A nanobody against tRNA pseudouridine synthase A from Saprospirales

The target is tRNA pseudouridine synthase A from Saprospirales, or possibly one domain of it, an enzyme that converts uridine in tRNA to pseudouridine. The site is formed almost entirely by loops and mixes charged side chains with exposed aromatic ones. All structures and outcomes described here are computed, and none comes from an experiment.

Target sequence: MKVTRYAVELAYRGTAYAGWQRQPNAVSVEETIDTALITILGSPVKLVGCGRTDAGVHASQYVAHFDYAGDLPKRLLARLNRYLPDDIALSGIFGVPPEMHARFSATGRSYTYRISLVKDPFRTDTVAWLPALKHLDREAMRAAAAVVLEYDEFAPFCKTNSDAFTMKCNVTESRWQFDGTEMVYHISANRFLRGMVRLIVGMCLQVGAGKLELSAVRTALDRQQRLPKPLSAPAAGLFLSQVRYADRGSWIDIL

Starting nanobody sequence: EVQLVESGGGLVQAGDSLRLSCTASGRVSDIYLVAWFRQAPGKEREFVSVIELIDGATDYADSVRGRFSISADSAKNTVYLQMNSLKPEDTAVYYCAVNLDQVRPSIYKESSYDHWGQGTQVTVSS

Predicted complex (target, then binder):
């Protein structure tokens, strides 16, 4: 049997999950989809994701790959979607070259961070409502986001104190979008450090609240040192919104 | 620029273990991926393993999965390939290679790597 590599595009609401990555004593998105694949395909399949997401973080677009010997069953996408919980949906399955790797072939990723200034009972877990933060200065928040574009190393915005080889990221988009009581942060880069987006949003919120001077942010970035009081914004507001691949147009839709 | 020095090769018997080292110098903060490739006599160079330095994600060729383990020590600017349960077919020159540019078509292809070490010989006798 010839082994073929397939890419899967999907979305998920992360509220009920301990992130994407399989964990020994917690439910993950990866494990949930693996179980569905093994059940429907009737053979061992190992899903490889495009990256980790923290517990409670969402994805409006996520990519994974798996290898399978032989032809896929007809209507596989529909069967998977009927099997999966309501908070996970597959949008496509594609034939890809054997050298495509969901994580390593990605050329860039984008996130959005969603904040509502009004409590919303219809979005209890897919938006951040932060009632302790009052009187946010929106122009200060725009300025804080713009500072991110001036740098290429981001040690102040890394969740671990790790001795990683590099803190380099090429950030190509960092901006706030304000619409009435809604605030959305947009960020795009070739890669991200662990916890990076939530720490950047936390910084923007502190600057907007007058609790952190932009000059202190610049000093931390210039010196590659922690901020005085780092804040990680809640997971509920964070969405992985895009994963980019140079060869995406060559992927063959199996549906 | 970036320079790479492999070490740890040698002659061993089937079933033995070896640990290869790849030490990077120069502009090491630019390194995104470190990979091991190998070339057996009379064969093309083939992918063995890769590690992403930012968060430690790895991949392996099927022929070595479960036997080889790649890891990094950022304090020493060194990547290791732990090779367990060695077989005669693992006999090859092992090369480390680095990728500095995140736009690449495949981690499995030599063309995705910008700098290469000189290689270290591993010989596994039966």
């Amino acid at each position: 049997m010839k082994v073929t590599r397939y890419a899967v595009e999907l979305a998920y609401r992360g509220t009920a999950y301990a992130g994407w990555q399989r964990q020994p004593n917690a439910v993950s998105v990866e494990e949930t989809i693996d179980t569905a694949l093994i059940t429907i395909l009737g053979s061992p399949v190992k899903l490889v994701g495009c990256g980790r997401t923290d517990a409670g973080v969402h994805a409006s677009q996520y990519v994974a790959h798996f290898d399978y010997a032989g032809d896929l069953p007809k209507r596989l996408l529909a069967r998977l979607n009927r099997y999966l919980p309501d908070d996970i949906a597959l949008s496509g399955i594609f034939g890809v070259p054997p050298e495509m790797h969901a994580r390593f072939s990605a050329t860039g990723r984008s996130y959005t961070y969603r904040i509502s200034l009004v409590k919303d009972p219809f979005r209890t877990d897919t938006v951040a409502w932060l009632p302790a933060l009052k009187h946010l200065d929106r122009e200060a928040m725009r300025a804080a986001a713009a500072v991110v574009l001036e740098y290429d190393e981001f040690a102040p915005f890394c969740k671990t104190n790790s001795d990683a080889f590099t803190m380099k990221c090429n950030v190509t988009e960092s901006r706030w979008q304000f619409d009435g009581t809604e605030m959305v942060y947009h960020i795009s880069a070739n890669r991200f450090l662990r916890g990076m987006v939530r720490l950047i949003v936390g910084m923007c919120l502190q600057v907007g609240a007058g609790k952190l001077e932009l000059s202190a942010v610049r000093t931390a970035l210039d010196r590659q040192q922690r901020l005085p009081k780092p804040l990680s914004a809640p997971a509920a507001g964070l969405f992985l919104s895009q994963v980019r691949y140079a060869d995406r147009g060559s992927w063959i839709d199996i549906l | 620029e970036v320079q790479l020095v492999e070490s740890g090769g040698g002659l061993v018997q089937a079933g033995d273990s070896l640990r290869l080292s790849c030490t990077a110098s120069g502009r090491v903060s630019d390194i995104y991926l470190v990979a091991w490739f190998r070339q057996a006599p009379g064969k093309e160079r083939e992918f063995v393993s890769v590690i992403e330095l930012i968060d430690g994600a790895t991949d392996y060729a099927d022929s070595v999965r479960g036997r080889f383990s790649i890891s990094a020590d950022s304090a020493k600017n060194t990547v290791y390939l732990q090779m367990n349960s060695l077989k005669p077919e693992d006999t090859a020159v092992y090369y480390c290679a680095v990728n500095l540019d995140q736009v690449r078509p495949s981690i499995y292809k030599e063309s995705s790597y910008d700098h290469w070490g000189q290689g270290t010989q591993v010989t596994v006798s039966s």

Residues are numbered sequentially along each chain, without an antibody numbering scheme. At the start, the binder's CDR1 lies against target T166, K168 and R191, and its CDR2 covers target R103, F104, F165, R191 and L193. CDR3 reaches target R5, E99, H101 and F104, while the framework meets target D163 and F165. All mutations are in the binder. Each candidate is built on and compared with the working design, meaning the best one so far.

1. The first candidate combines D30K, P105R and Y108D. In CDR1, D30 forms a salt bridge with target K168. In CDR3, P105 only grazes target E99 and S105, while Y108 hydrogen-bonds to target R5 and rests against E99. The candidate is predicted to bind far worse and is dropped. No reliable pose emerges, so its contacts are unknown. Charge repulsion is a plausible cause, since D30K puts a lysine by target K168 and Y108D an acid by target E99, but the three effects cannot be separated.

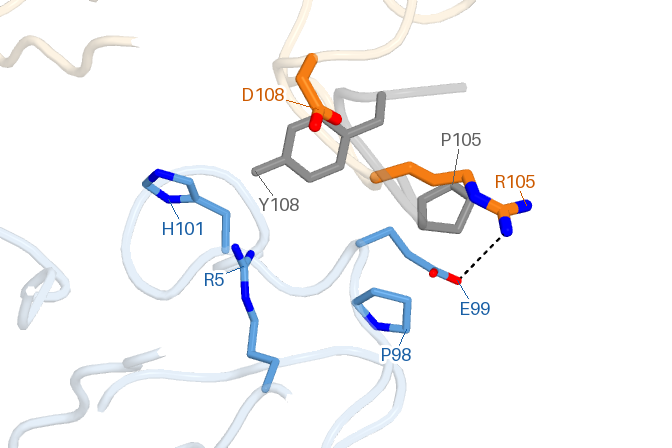
Y108D and P105R near target R5, P98, E99 and H101, with old side chains in gray, new ones in orange and target residues in blue. Here and below, any dashes link polar atoms that lie close in one sampled model; some don't hold up in repeat predictions, and the text doesn't count them.

2. L53A shortens a CDR2 side chain that lies against target F165, and P105L replaces the proline at the edge of target E99 and S105. The modelled interaction gets stronger, and both mutations enter the working design. A53 still touches F165 and adds a backbone-to-backbone hydrogen bond with it, whereas L105 makes no lasting contact. Binder I54 gains target T166, and binder D55 packs against target R103 and bridges to R194. The smaller alanine may let CDR2 settle closer, although removing the proline could also contribute.

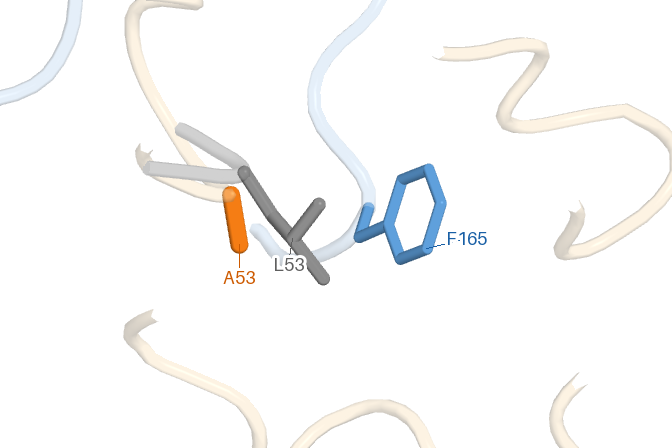
L53A beside target F165.

3. V50I enlarges a CDR2 residue in contact with target F104, and R104Q neutralizes a CDR3 arginine that brushes target S105. Predicted binding is essentially unchanged, so neither is kept. I50 stays on F104, and Q104 has no stable partner. Binder D59 and R65 pick up target H101 and K46, respectively, but the I54 contact with target T166 and the D55 packing against target R103 disappear. These gains and losses may cancel.

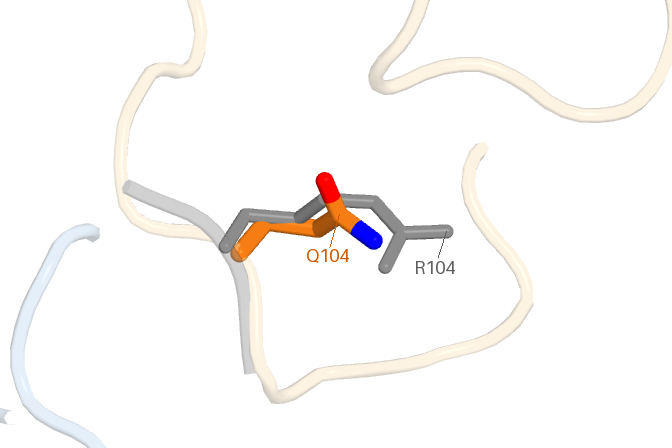
R104Q, with no target residue close enough to be drawn.

4. S106T adds a methyl group to a CDR3 serine that sits against target E99. The candidate is predicted to bind about as well as the working design, which retains serine. Threonine makes the same contact, suggesting that the extra methyl fits but finds nothing useful to do.

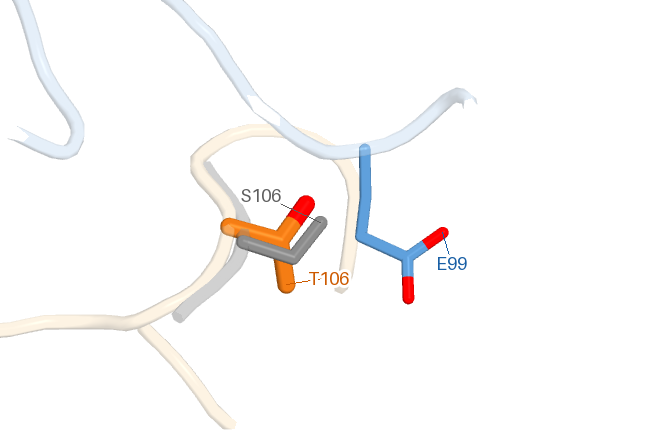
S106T next to target E99.

5. Q102G removes a CDR3 side chain that both hydrogen-bonds to and leans on target N190. This is predicted to boost binding, and the mutation is carried forward. G102 has no persistent target contact, but binder I31 gains a backbone hydrogen bond to target R191. Removing the glutamine may give CDR1 room to approach or let CDR3 relax, apparently outweighing the lost hydrogen bond.

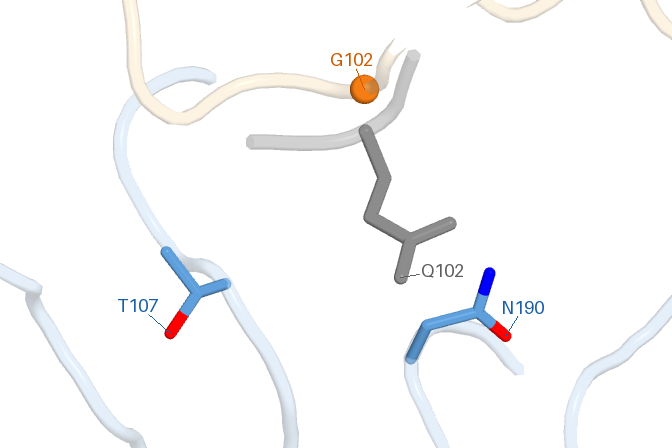
Q102G with target T107 and N190.

6. I107N puts a polar amide in place of a CDR3 isoleucine that rests on target F104. The modelled interaction gets much weaker, and isoleucine stays. The complex no longer has a dependable pose. Because the mutation is tested alone, the loss belongs to this position: asparagine is of similar size but probably cannot provide the nonpolar cover that the aromatic ring needs.

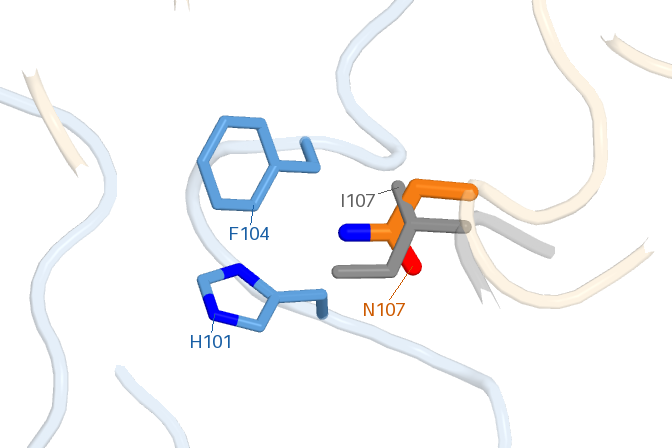
I107N near target H101 and F104.

7. D30L and Y108L place leucines where the binder has a salt bridge to target K168 and a ring against target E99. The pair is predicted to diminish binding sharply and is discarded. Both leucines still touch those partners, but the salt bridge is gone and framework A72 loses target F165. Nonpolar contact seems a poor substitute beside these charged residues. As in candidate 1, positions 30 and 108 change together, so either could account for the loss.

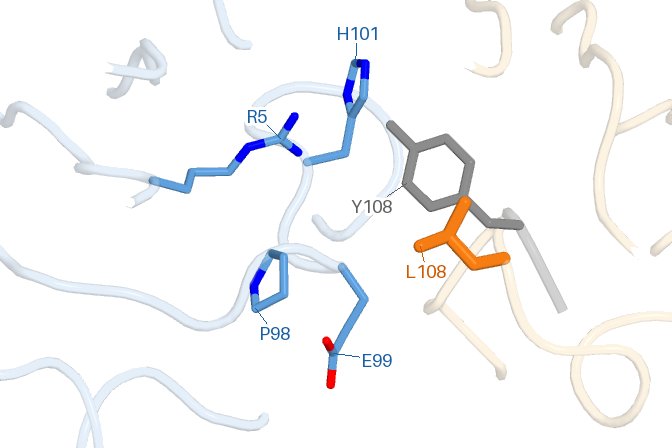
Y108L with target R5, P98, E99 and H101.

8. This candidate carries S29I, E52D and R104F. Binder S29 hydrogen-bonds through its backbone to target T166, E52 pairs with target R103, and R104 now lies against target T107 and A246. It is predicted to bind worse, and the working design stands. I29 keeps the backbone bond and adds target E153, the new phenylalanine meets the target's F104, and D52 switches its salt bridge to target R191. Meanwhile, binder I31 loses its bond to R191, and D55 and A57 stop packing against target R194 and F104, respectively. The shorter acid may disturb this network, though it is not tested alone.

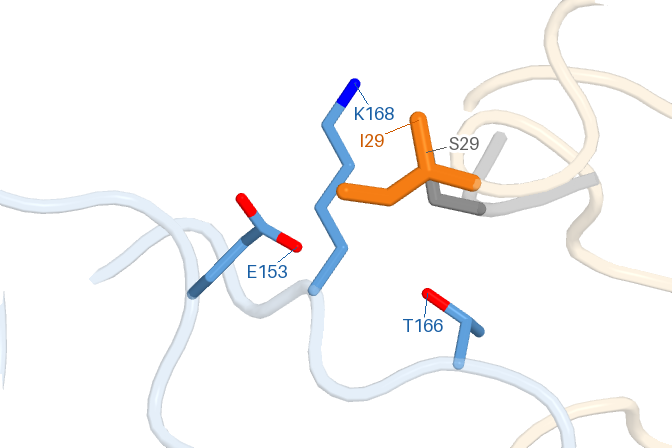
S29I among target E153, T166 and K168.

9. S29D, Y32L and E52K alter binder residues that contact target T166, R191 and R103, respectively. A much weaker interaction is predicted, and all three are set aside. No trustworthy pose is obtained. E52K places a positive charge in an arginine-rich patch, which makes it a likely contributor, but the added acid at 29 or the missing ring at 32 may matter too.

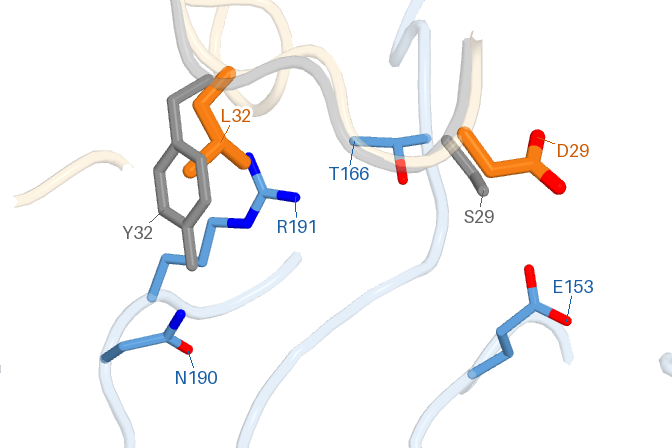
S29D and Y32L laid onto the working design's pose, with target E153, T166, N190 and R191.

10. L33V trims a CDR1 contact with target F104, R104I replaces the arginine against target T107 and A246, and K109R changes a CDR3 lysine with no steady partner. Together they are predicted to bind better, and they join the working design. V33 remains on F104, I104 just skims target F104 and S105, and R109 forms a salt bridge with target E99. Binder I107 and Y108 regain target H101 and R5, respectively, while A57 loses F104. Arginine's reach and broad charged group may help anchor CDR3, although the gain belongs to the set.

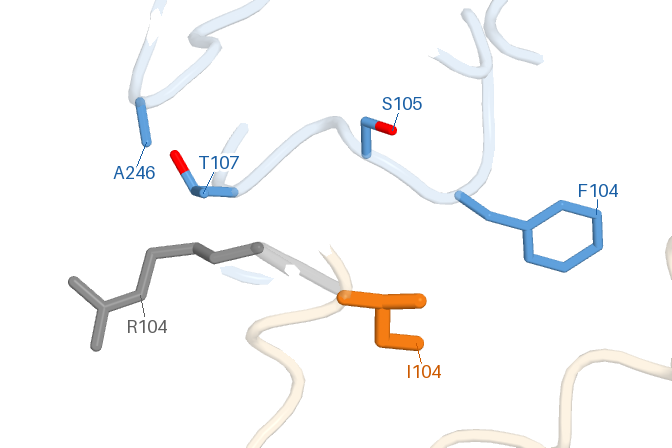
R104I with target F104, S105, T107 and A246.

11. V34I in CDR1 and D101S in CDR3 change two residues that have no sustained contact with the target. The modelled interaction strengthens, and both are adopted. Neither new residue makes such a contact either, so the contacts do not explain the result. An effect on the binder's own packing or loop shape is possible.

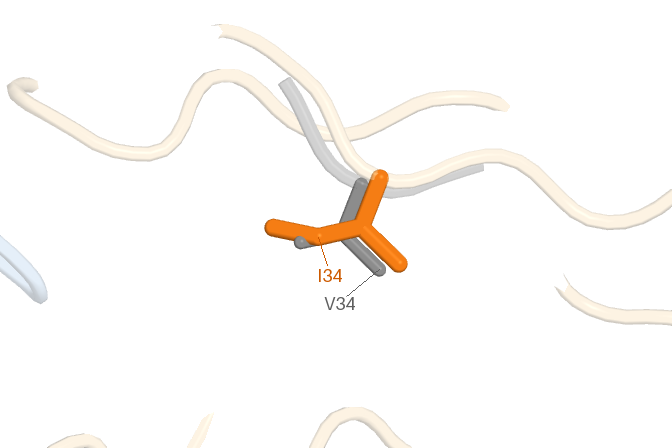
V34I, with no target residue near enough to appear.

12. A57I and D59Y enlarge two CDR2 residues: the alanine touches target R103, and the aspartate hydrogen-bonds to target H101. The candidate is predicted to bind much worse and is not retained. I57 lies against target R52 and R103, Y59 against target H101 and F104, and binder S29 reaches target K168. However, the hydrogen bond from position 59 is lost, binder I107 leaves H101, and framework S74 loses its backbone bond and packing with target D163. The added bulk probably shifts the binder away from more useful contacts.

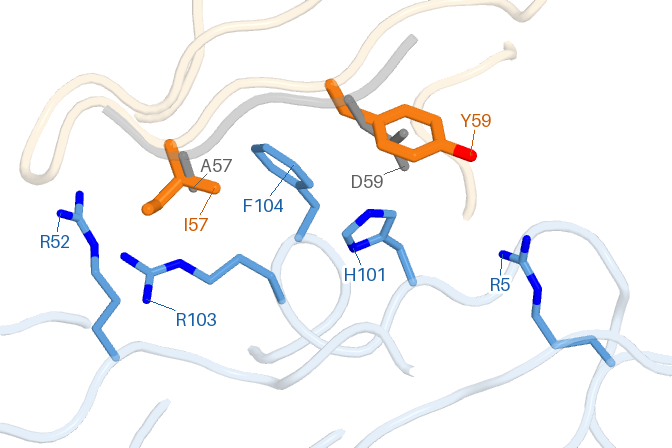
A57I and D59Y with target R5, R52, H101, R103 and F104.

13. D55N neutralizes a CDR2 acid that bridges to target R52, R103 and R194, and T58I replaces a threonine that lightly touches target F104. There is no appreciable change in predicted binding, and neither is taken forward. N55 trades the salt bridges for a hydrogen bond to the backbone of target F192, I58 remains marginal, and binder S74 loses its backbone bond to target D163. The charge at 55 may matter less than its contacts suggest, unless T58I compensates.

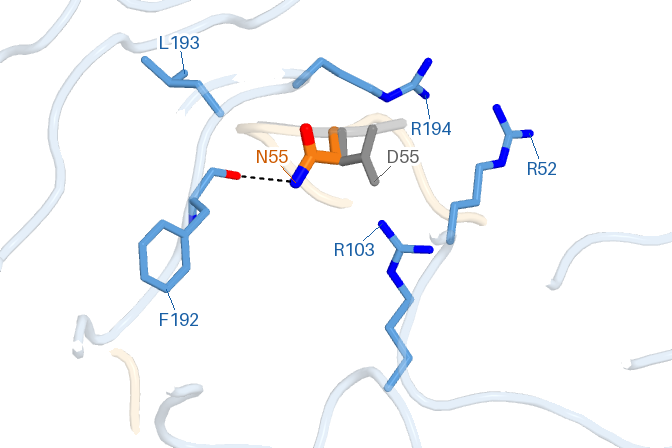
D55N among target R52, R103, F192, L193 and R194.

14. I104L rearranges the branching of a CDR3 side chain that skims target F104 and S105. The modelled interaction holds steady, and isoleucine is kept. L104 makes a backbone hydrogen bond to target S105 without evident benefit, consistent with a peripheral position that accepts either shape.

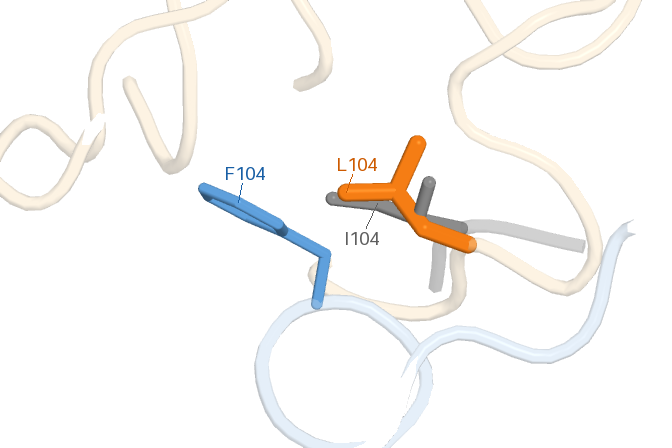
I104L beside target F104.

The best design overall is candidate 11, which carries L33V, V34I, L53A, D101S, Q102G, R104I, P105L and K109R. It has a confidently modelled interface and is predicted to bind far better than the starting nanobody.

Final sequence: EVQLVESGGGLVQAGDSLRLSCTASGRVSDIYVIAWFRQAPGKEREFVSVIEAIDGATDYADSVRGRFSISADSAKNTVYLQMNSLKPEDTAVYYCAVNLSGVILSIYRESSYDHWGQGTQVTVSS

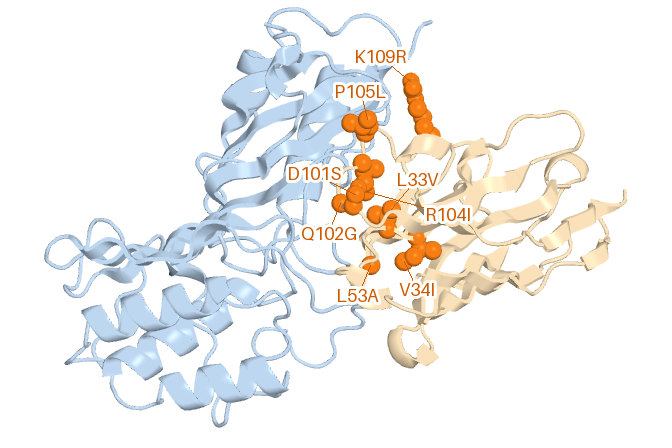
The whole final complex, with the target in pale blue, the binder in pale orange and side chains that differ from the start as orange spheres.

The predictions favor a binder that covers the target's two exposed phenylalanines with compact nonpolar side chains. Target F104 is met by binder V33, V50 and I107, and the clearest single requirement is to keep position 107 hydrophobic. Target F165 is met by framework A72, S74 and V79 and by a small residue at binder position 53, whose backbone bonds to it. Next to that, binder I54 lies against target T166 and R191 to L193.

Around these patches, the models favor complementary charges: binder D30 for target K168, E52 for target R103, and R109 for target E99, with Y108 spanning target E99 and R5. This evidence comes from combined mutations. Binder D55 faces the target's arginine cluster, though a neutral amide appears tolerated there. Glycine is preferred to glutamine at binder position 102, while 106 accepts serine or threonine and 104 accepts isoleucine or leucine. The predictions argue against placing like charges face to face, putting leucines at both 30 and 108, and enlarging 57 and 59 together, even where doing so creates new contacts.